Mutating a nanobody against a Notoacmeibacter DUF427 domain-containing protein

Target, the DUF427 domain-containing protein from Notoacmeibacter: MSNSPYIRIDPLGRPITVKFRDAVVASSENALSLKEGDYPAVVYIPRDDVYFEHLTRVDTTSHCPHKGDAVYFRLSAAGEAANEAAWSYETPKAEVGQIAGHVAFYPDHVTVEQG

Starting nanobody, numbered sequentially along the chain: QVQLQESGGGSVQAGGSLTLSCAASGYTFSKYAMGWFRQAPGKENEGVAAITGSGGTTTYADSVKGRFTISRDNAKDTVYLRMNSLKPEDTAIYYCASNLGPYTLGLDADYWGQGTQVTVSS

Folding the sequences together gives this model.
């Protein structure tokens, strides 16, 4: 099942644009909102809506017992970079399979605009 | 085989400072996010701070923002928690944890240390 009582995944329901140093790094009308327990919701953007020329996979990782193993990306634009500014669950656990390959961004590193 | 050992705990007067250290072994330290958690007597365990594998991103609980700083030294396989402006409500056992998920101060980290006591007197 793609949702559990602990985790809810819903369409964001509105367009989203993510910018790093004024460069658009993602732009989507198909983003997902993931709500996990009492934590703030996290927006997950489909891989096809992310501009990967601004993202470089790095060798750090993390694990969530409910979502699986996350990989991290460095963002770069305009001669600047922010390490580990984005993450993805490329092979998530079945309960959150909907976010496979989607990219999420740390809000401290980006500017997020929702339509 | 993964081992996390906290140190640096102790007693301090309110307004004082302490720095906790956590030495890691048995895995590739620089690959994984690290965090600090705490549990006061009679209270639930809570996340305090987290740092990504290379140190690119840090996250803090609202109750400690501006007072605590998490950092790591990947050459020494060590994560630190510098605690300034300590209050009696910071009294707790502090635990180092490894491999926690992104952004949230999640309670389900894979590996945990034994804990170190911090006591803040009025």
């Amino acid at each position: 099942m793609s949702n559990s009582p602990y985790i809810r995944i819903d369409p964001l329901g509105r367009p989203i644009t993510v910018k790093f140093r004024d460069a658009v790094v993602a732009s989507s009308e198909n983003a997902l909102s993931l709500k996990e327990g009492d934590y703030p919701a996290v927006v997950y953007i489909p891989r096809d809506d992310v501009y990967f020329e601004h993202l470089t996979r790095v060798d750090t990782t993390s694990h969530c017992p409910h979502k699986g193993d996350a990989v991290y990306f460095r963002l770069s634009a305009a001669g600047e970079a922010a390490n580990e500014a984005a993450w993805s669950y490329e092979t998530p656990k079945a309960e959150v399979g909907q976010i496979a390959g989607h990219v999420a961004f740390y809000p401290d590193h980006v500017t997020v605009e929702q339509g | 085989q993964v081992q996390l050992q906290e140190s640096g705990g102790g007693s301090v007067q309110a307004g004082g400072s302490l720095t906790l250290s956590c030495a890691a072994s048995g895995y590739t330290f620089s690959k994984y996010a690290m965090g600090w958690f705490r549990q006061a007597p009679g209270k639930e365990n809570e996340g305090v701070a987290a740092i990504t594998g290379s140190g690119g991103t840090t996250t803090y609980a609202d109750s400690v923002k501006g007072r605590f700083t998490i950092s790591r030294d990947n050459a020494k396989d060590t994560v630190y928690l510098r605690m300034n402006s300590l209050k009696p409500e910071d009294t707790a056992i502090y635990y180092c944890a490894s491999n926690l998920g992104p952004y949230t101060l999640g309670l389900d980290a894979d590996y945990w240390g034994q804990g170190t006591q911090v006591t803040v007197s009025s």

None of these binders has been made or tested, and all structures and binding effects are computed.

Step 1. Binding is evaluated for K31T, which is predicted to hurt it. In CDR1, the binder's Lys31 rests against target Thr61, and their backbones share a hydrogen bond. The threonine variant cannot be placed reliably on the target, so the fate of those contacts is unknown. The starting design remains the running best.

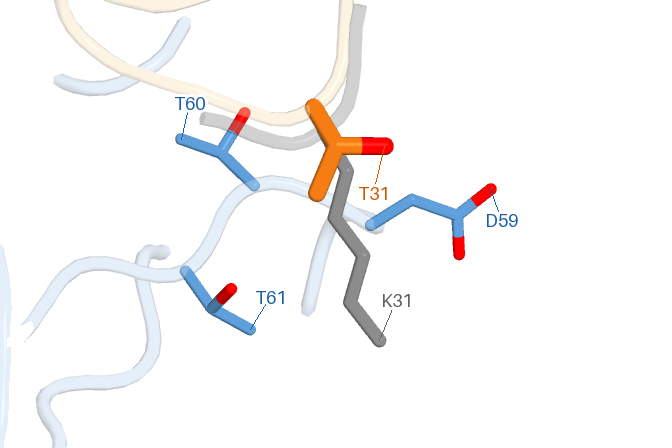
K31T beside target Asp59, Thr60 and Thr61, with the old side chain gray, the new one orange and target residues blue. In every panel, a dashed line is a polar contact in that particular model; the text follows the consensus of the predictions, so the two can differ.

Step 2. The T57R mutant is classified as strongly affinity-reducing in the model. Thr57 of CDR2 hydrogen-bonds to target His109 and the Glu84 backbone while lying against Tyr106. Arginine yields no dependable complex, perhaps because it is too long for a site that suits a short hydroxyl side chain. Thr57 stays.

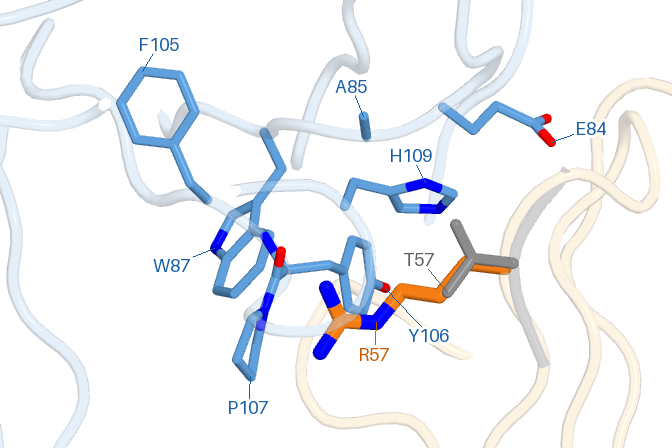
T57R, overlaid on the earlier design's pose, near target Glu84, Tyr106 and His109.

Step 3. Calculations indicate that S54R, N99D, G101P and Y103P together favor complex formation. In CDR2, Arg54 trades serine's side-chain hydrogen bonds to target Asn83 and Glu84 for packing, keeps the backbone bond to Glu84, and gains a salt bridge to Asp59, although the target's positive Arg74 is nearby. In CDR3, Asp99 retains the bond to the target His63 backbone and adds contact with Ser62. Binder Pro101, which has no amide hydrogen, loses glycine's backbone bond to target His63 and leans on Cys64. Binder Pro103 still meets target Val42, Trp87 and Tyr106, but gives up Pro107 and the backbone bond to Tyr106. Elsewhere, binder Thr52 shifts from target Tyr72 to Tyr106, and binder Lys31 and Pro102 lose packing against target Thr61 and Tyr89, respectively. The salt bridge and a stiffer CDR3 are plausible causes, but neither is isolated. All four mutations carry forward.

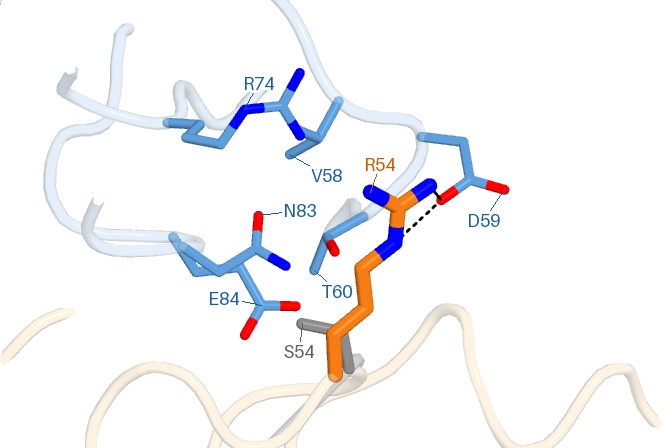
S54R with target Asp59, Arg74, Asn83 and Glu84.

Step 4. Once G53A is made, the predicted interaction with the target is undermined. Ala53 in CDR2 keeps glycine's backbone hydrogen bond to target Glu84 and adds contact with Thr60, so the contacts alone do not explain the loss. The loop may need the space or backbone freedom that glycine gives. Gly53 is kept.

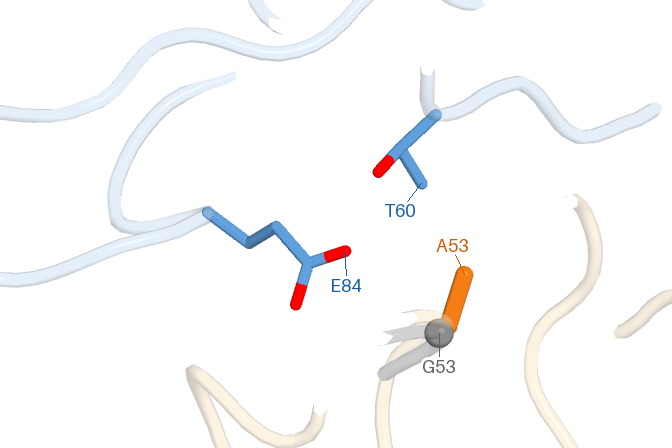
G53A with target Thr60 and Glu84.

Step 5. For the P102F variant, the computed verdict is a severely impaired binder. Pro102 of CDR3 nestles among target Ala70, Tyr72 and Trp87, whereas the phenylalanine variant has no trustworthy bound structure. Aromatic side chains often stack well against a proline ring, and a larger, freer residue probably spoils that fit or the loop's shape. The mutation is dropped.

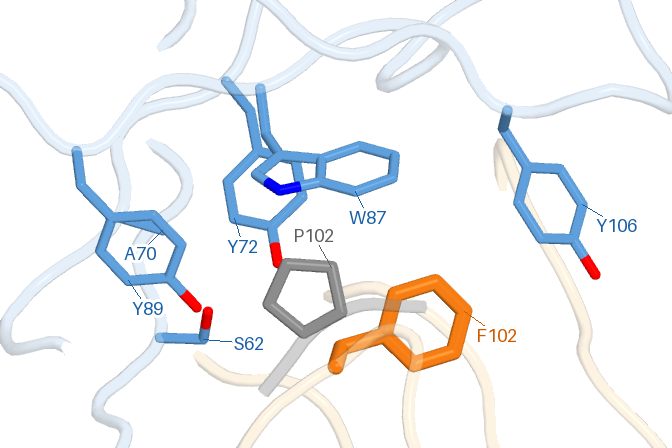
P102F among target Ala70, Tyr72, Trp87 and Tyr89.

Step 6. The binder with T104G is predicted to outbind the running best. Thr104 in CDR3 lies against target Tyr39, while glycine makes no lasting contact, and the neighboring binder Pro103 also loses its packing against target Trp87 and Tyr106. Lost contacts do not account for a gain, though glycine may ease strain after three consecutive prolines. T104G carries forward.

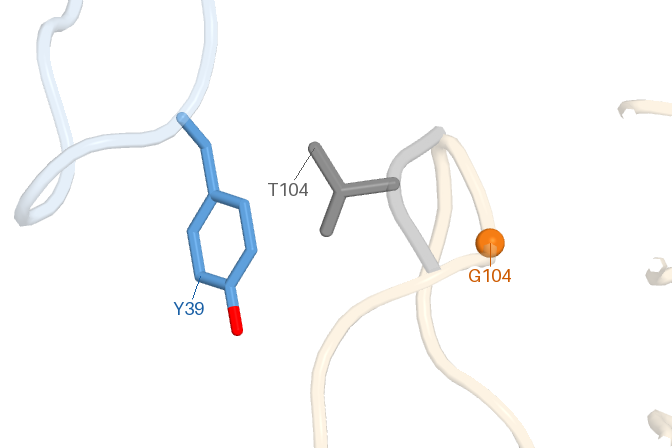
T104G beside target Tyr39.

Step 7. Binding is evaluated for Y32H, R54Y, G56H and D108W, which together hurt it greatly in the model. In CDR1, His32 only grazes target Thr61, where tyrosine sits firmly. In CDR2, Tyr54 replaces the salt bridge to target Asp59 with a hydrogen bond and packing, and His56 bonds to target Asn83 but loses the backbone bond to Glu84. In CDR3, Trp108 keeps contact with target Pro65 and removes a negative charge near Glu36, while binder Leu107 gains contact with target Tyr39. The CDR1 and CDR2 losses may outweigh these gains, but no single mutation can be blamed. None is kept.

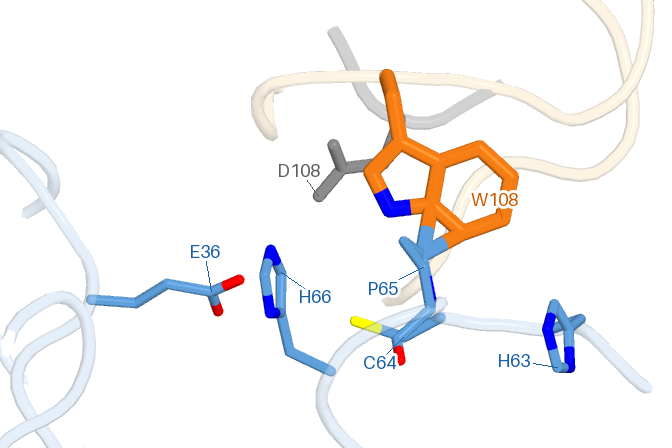
D108W with target Glu36, Pro65 and His66.

Step 8. The T52E mutant has a predicted classification of strongly affinity-reducing. Thr52 in CDR2 hydrogen-bonds to target Glu84 and fits against both it and Tyr106. The variant settles into no reliable pose. A longer, negative side chain would plausibly crowd this spot and repel the target's glutamate. Thr52 stays.

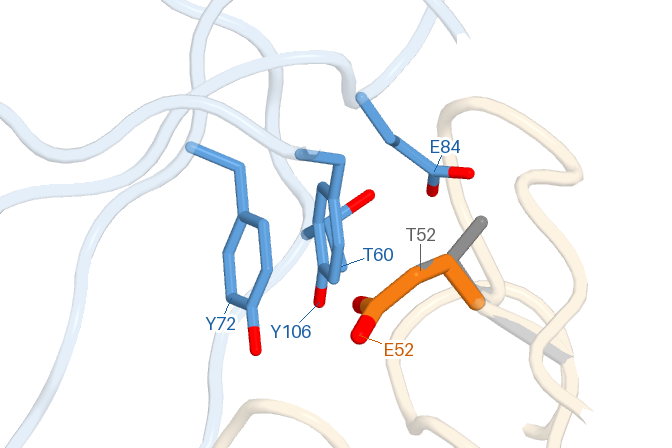
T52E, overlaid on the earlier design's pose, near target Tyr72, Glu84 and Tyr106.

Step 9. Calculations indicate that G53D heavily disfavors complex formation. Binder Asp53 touches and hydrogen-bonds to target Thr60, but loses the backbone bond to Glu84 and brings a like charge close to it. Binder Gly55 also loses its bond to that glutamate, and Lys31 and Tyr32 of CDR1 lose their hold on target Thr61. As with alanine, a side chain here seems to fit poorly, and repulsion may add to the cost. The running best is unchanged.

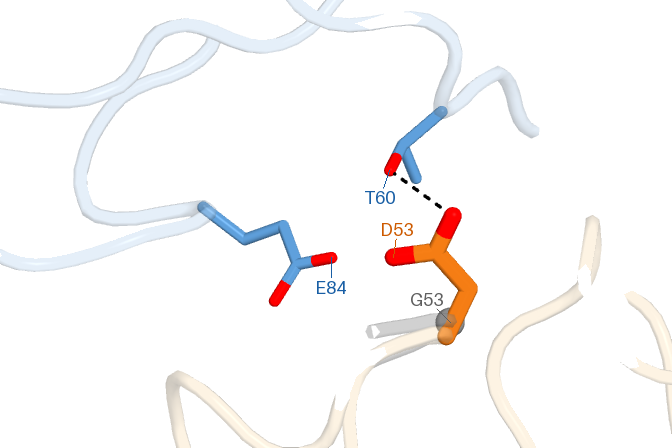
G53D with target Thr60 and Glu84.

Step 10. Once G53D, P101I, L105F and D110V are made, the modelled interaction is badly undermined. In the running best, Gly53 bonds to target Glu84 and Pro101 meets target Cys64, while Leu105 and Asp110 of CDR3 merely brush target Tyr39 and His63, respectively. The variant's placement is too uncertain to assign new contacts. G53D is very damaging alone and could suffice here, so little follows about the other three. All four are dropped.

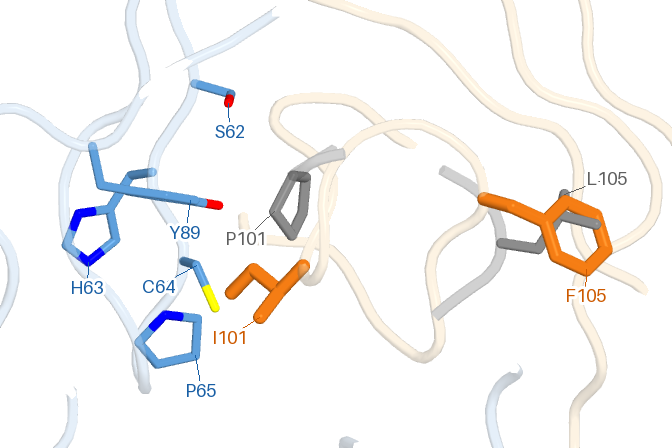
P101I and L105F, overlaid on the earlier design's pose, with target His63, Cys64, Pro65 and Tyr89.

Step 11. For the variant with T52I, G53A, G56R and D108E, the predicted verdict is a greatly impaired binder. Binder Ile52 lies against target Tyr72, Glu84 and Tyr106 but has no hydroxyl to bond with Glu84. Binder Ala53 and Arg56 lose their backbone bonds to that residue too, and Arg56 also releases target His109. Binder Glu108 moves from target Pro65 to His66, still near the negative Glu36. Binder Pro103 regains target Trp87 and Tyr106, but CDR1 loses target Thr61, and binder Arg54 no longer rests on target Glu84. The dismantled hydrogen bonds of CDR2 are a likely cause, though the mutations cannot be separated. None carries forward.

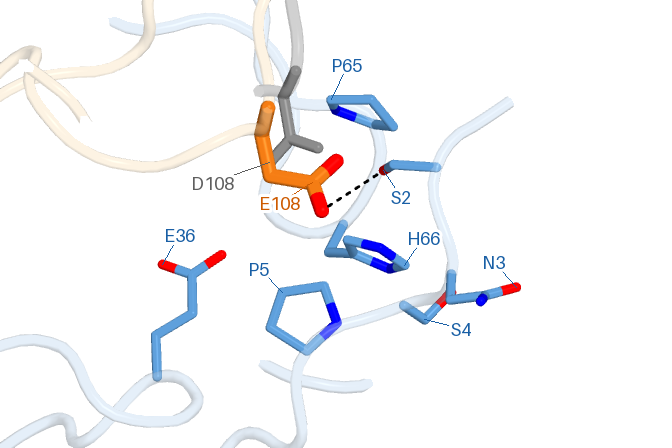
D108E with target Glu36, Pro65 and His66.

Step 12. The binder with T57I, P101L, D108E and D110I is expected to underperform the running best by a wide margin. No credible complex emerges, so only the old contacts give clues. Binder Ile57 lacks the hydroxyl that threonine offers to target Glu84 and His109, and binder Leu101 replaces the rigid ring beside target Cys64. Either could matter, as could changing binder Asp108 at target Pro65 or binder Asp110 near target His63. The set is discarded.

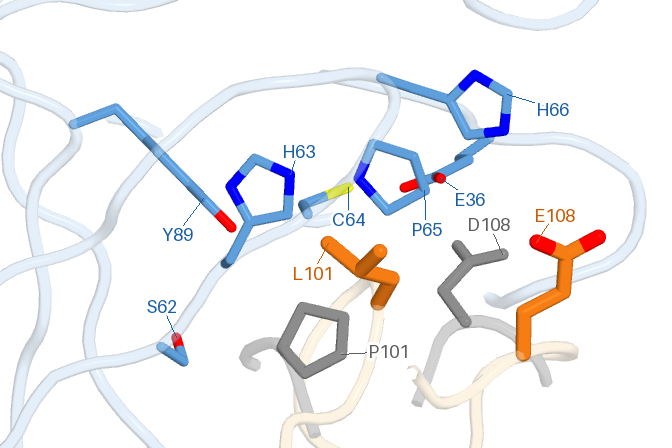
D108E and P101L, overlaid on the earlier design's pose, with target Glu36, Cys64, Pro65 and His66.

Step 13. Binding is evaluated for G53R, which is computed to hurt it severely. Binder Arg53 forms a salt bridge with target Asp59, bonds to its backbone and touches Thr60. However, binder positions 53 and 55 lose their backbone bonds to target Glu84, and CDR1 again loses target Thr61. Neutral, negative and positive replacements all fare worse than glycine, which points to space or backbone shape more than charge. Gly53 stays.

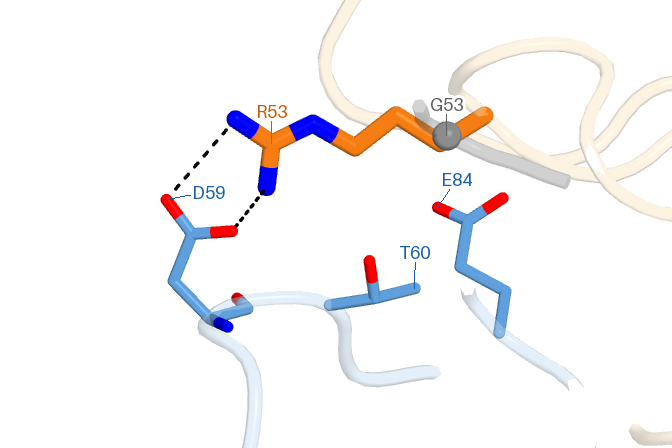
G53R with target Asp59, Thr60 and Glu84.

Step 14. The mutant with R54S, P101G, P103F and G106S is classified as affinity-reducing by prediction. Binder Ser54 recovers its original hydrogen bonds to target Asn83 and Glu84 but forfeits the Asp59 salt bridge. In CDR3, Gly101 leaves target Cys64, Phe103 moves from target Val42 to Tyr39 and Pro40, and the binder's Ser106 settles against target Tyr39. Binder Thr52 swaps target Tyr106 for Tyr72, while binder Pro102 loses target Tyr72 and gains a backbone bond to Tyr106. The result is consistent with a benefit from the step 3 arginine and prolines, without singling one out. The running best stands.

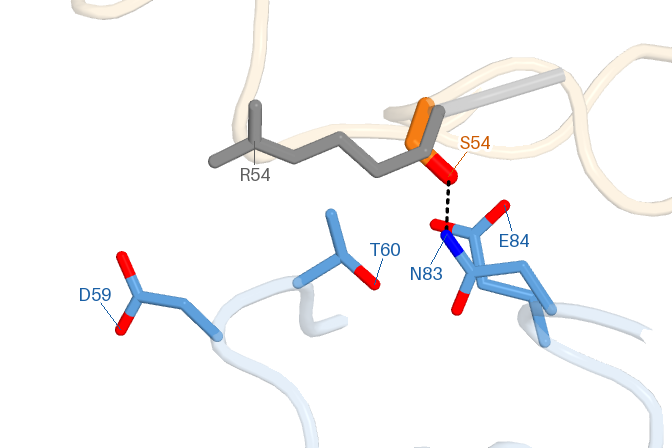
R54S with target Asp59, Asn83 and Glu84.

Step 15. Calculations indicate that A33N favors complex formation. Ala33 in CDR1 hardly reaches target Thr61, whereas asparagine hydrogen-bonds to target Tyr72. Binder Pro103 also regains contact with target Tyr106. The small amide appears to give the Tyr72 hydroxyl a partner without displacing other contacts. A33N carries forward.

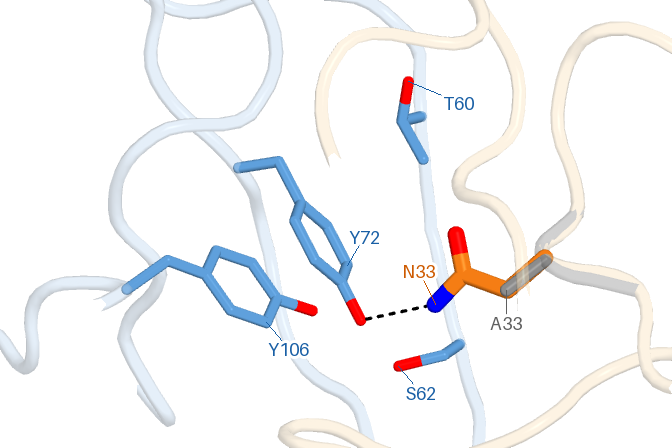
A33N with target Thr60, Ser62, Tyr72 and Tyr106.

Step 16. Once D99K is made, the predicted interaction is sharply undermined. Asp99 of CDR3 hydrogen-bonds to the target His63 backbone, as asparagine does in the starting design. The lysine variant has no well-defined bound position. Both shorter residues can accept a hydrogen bond through the side chain and lysine cannot, which may explain the difference. Asp99 is kept.

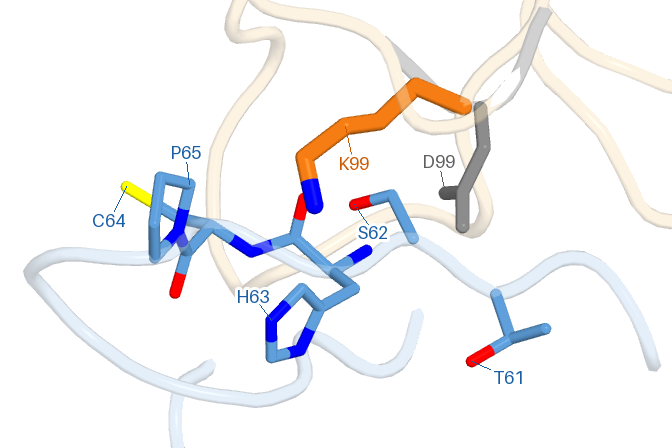
D99K, overlaid on the earlier design's pose, near target Ser62, His63 and Cys64.

Step 17. The binder with Y32R is predicted to underperform the running best. Tyr32 in CDR1 lies against target Thr61, and arginine replaces that packing with a hydrogen bond. A broad ring may serve better here than a polar contact from a flexible side chain. The mutation is dropped.

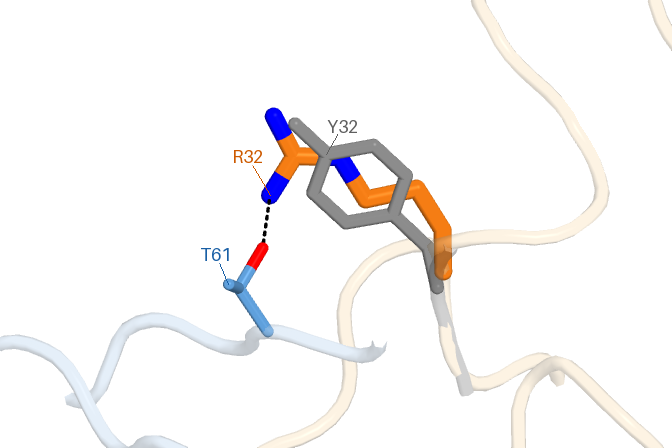
Y32R beside target Thr61.

The best design overall comes from step 15 and carries A33N, S54R, N99D, G101P, Y103P and T104G. It is predicted to bind far better than the starting nanobody, and its interface is modelled with confidence.

Final sequence: QVQLQESGGGSVQAGGSLTLSCAASGYTFSKYNMGWFRQAPGKENEGVAAITGRGGTTTYADSVKGRFTISRDNAKDTVYLRMNSLKPEDTAIYYCASDLPPPGLGLDADYWGQGTQVTVSS

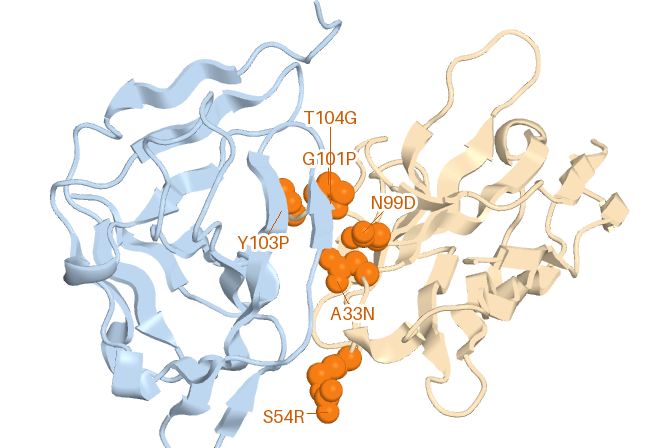
The whole final complex, with the target pale blue, the binder pale orange and side chains that differ from the start as orange spheres.

Against this target, the predictions favor a compact CDR2 that surrounds target Glu84 with hydrogen bonds. That means short hydroxyl side chains at binder positions 52 and 57 and glycine at 53. The best design also keeps Gly56 and uses Arg54 to reach target Asp59, though these two positions change only alongside others. In CDR1, the favored residues are Lys31 and an aromatic Tyr32 against target Thr61, with a small amide at 33 for target Tyr72.

In CDR3, the predictions favor a short hydrogen-bond acceptor at 99 for the target His63 backbone, and Pro102 seated among target Ala70, Tyr72, Trp87 and Tyr89. The flanking binder prolines, supported only as part of a group, meet target Cys64 on one side and Val42 and Tyr106 on the other, and glycine is preferred to threonine at binder position 104. The binder changes to avoid are a side chain at 53, a negative charge near target Glu84, long positive residues at 57 or 99, and a bulky ring at 102. A new contact, even a salt bridge, is not expected to help if it costs the existing bonds to target Glu84 and Thr61.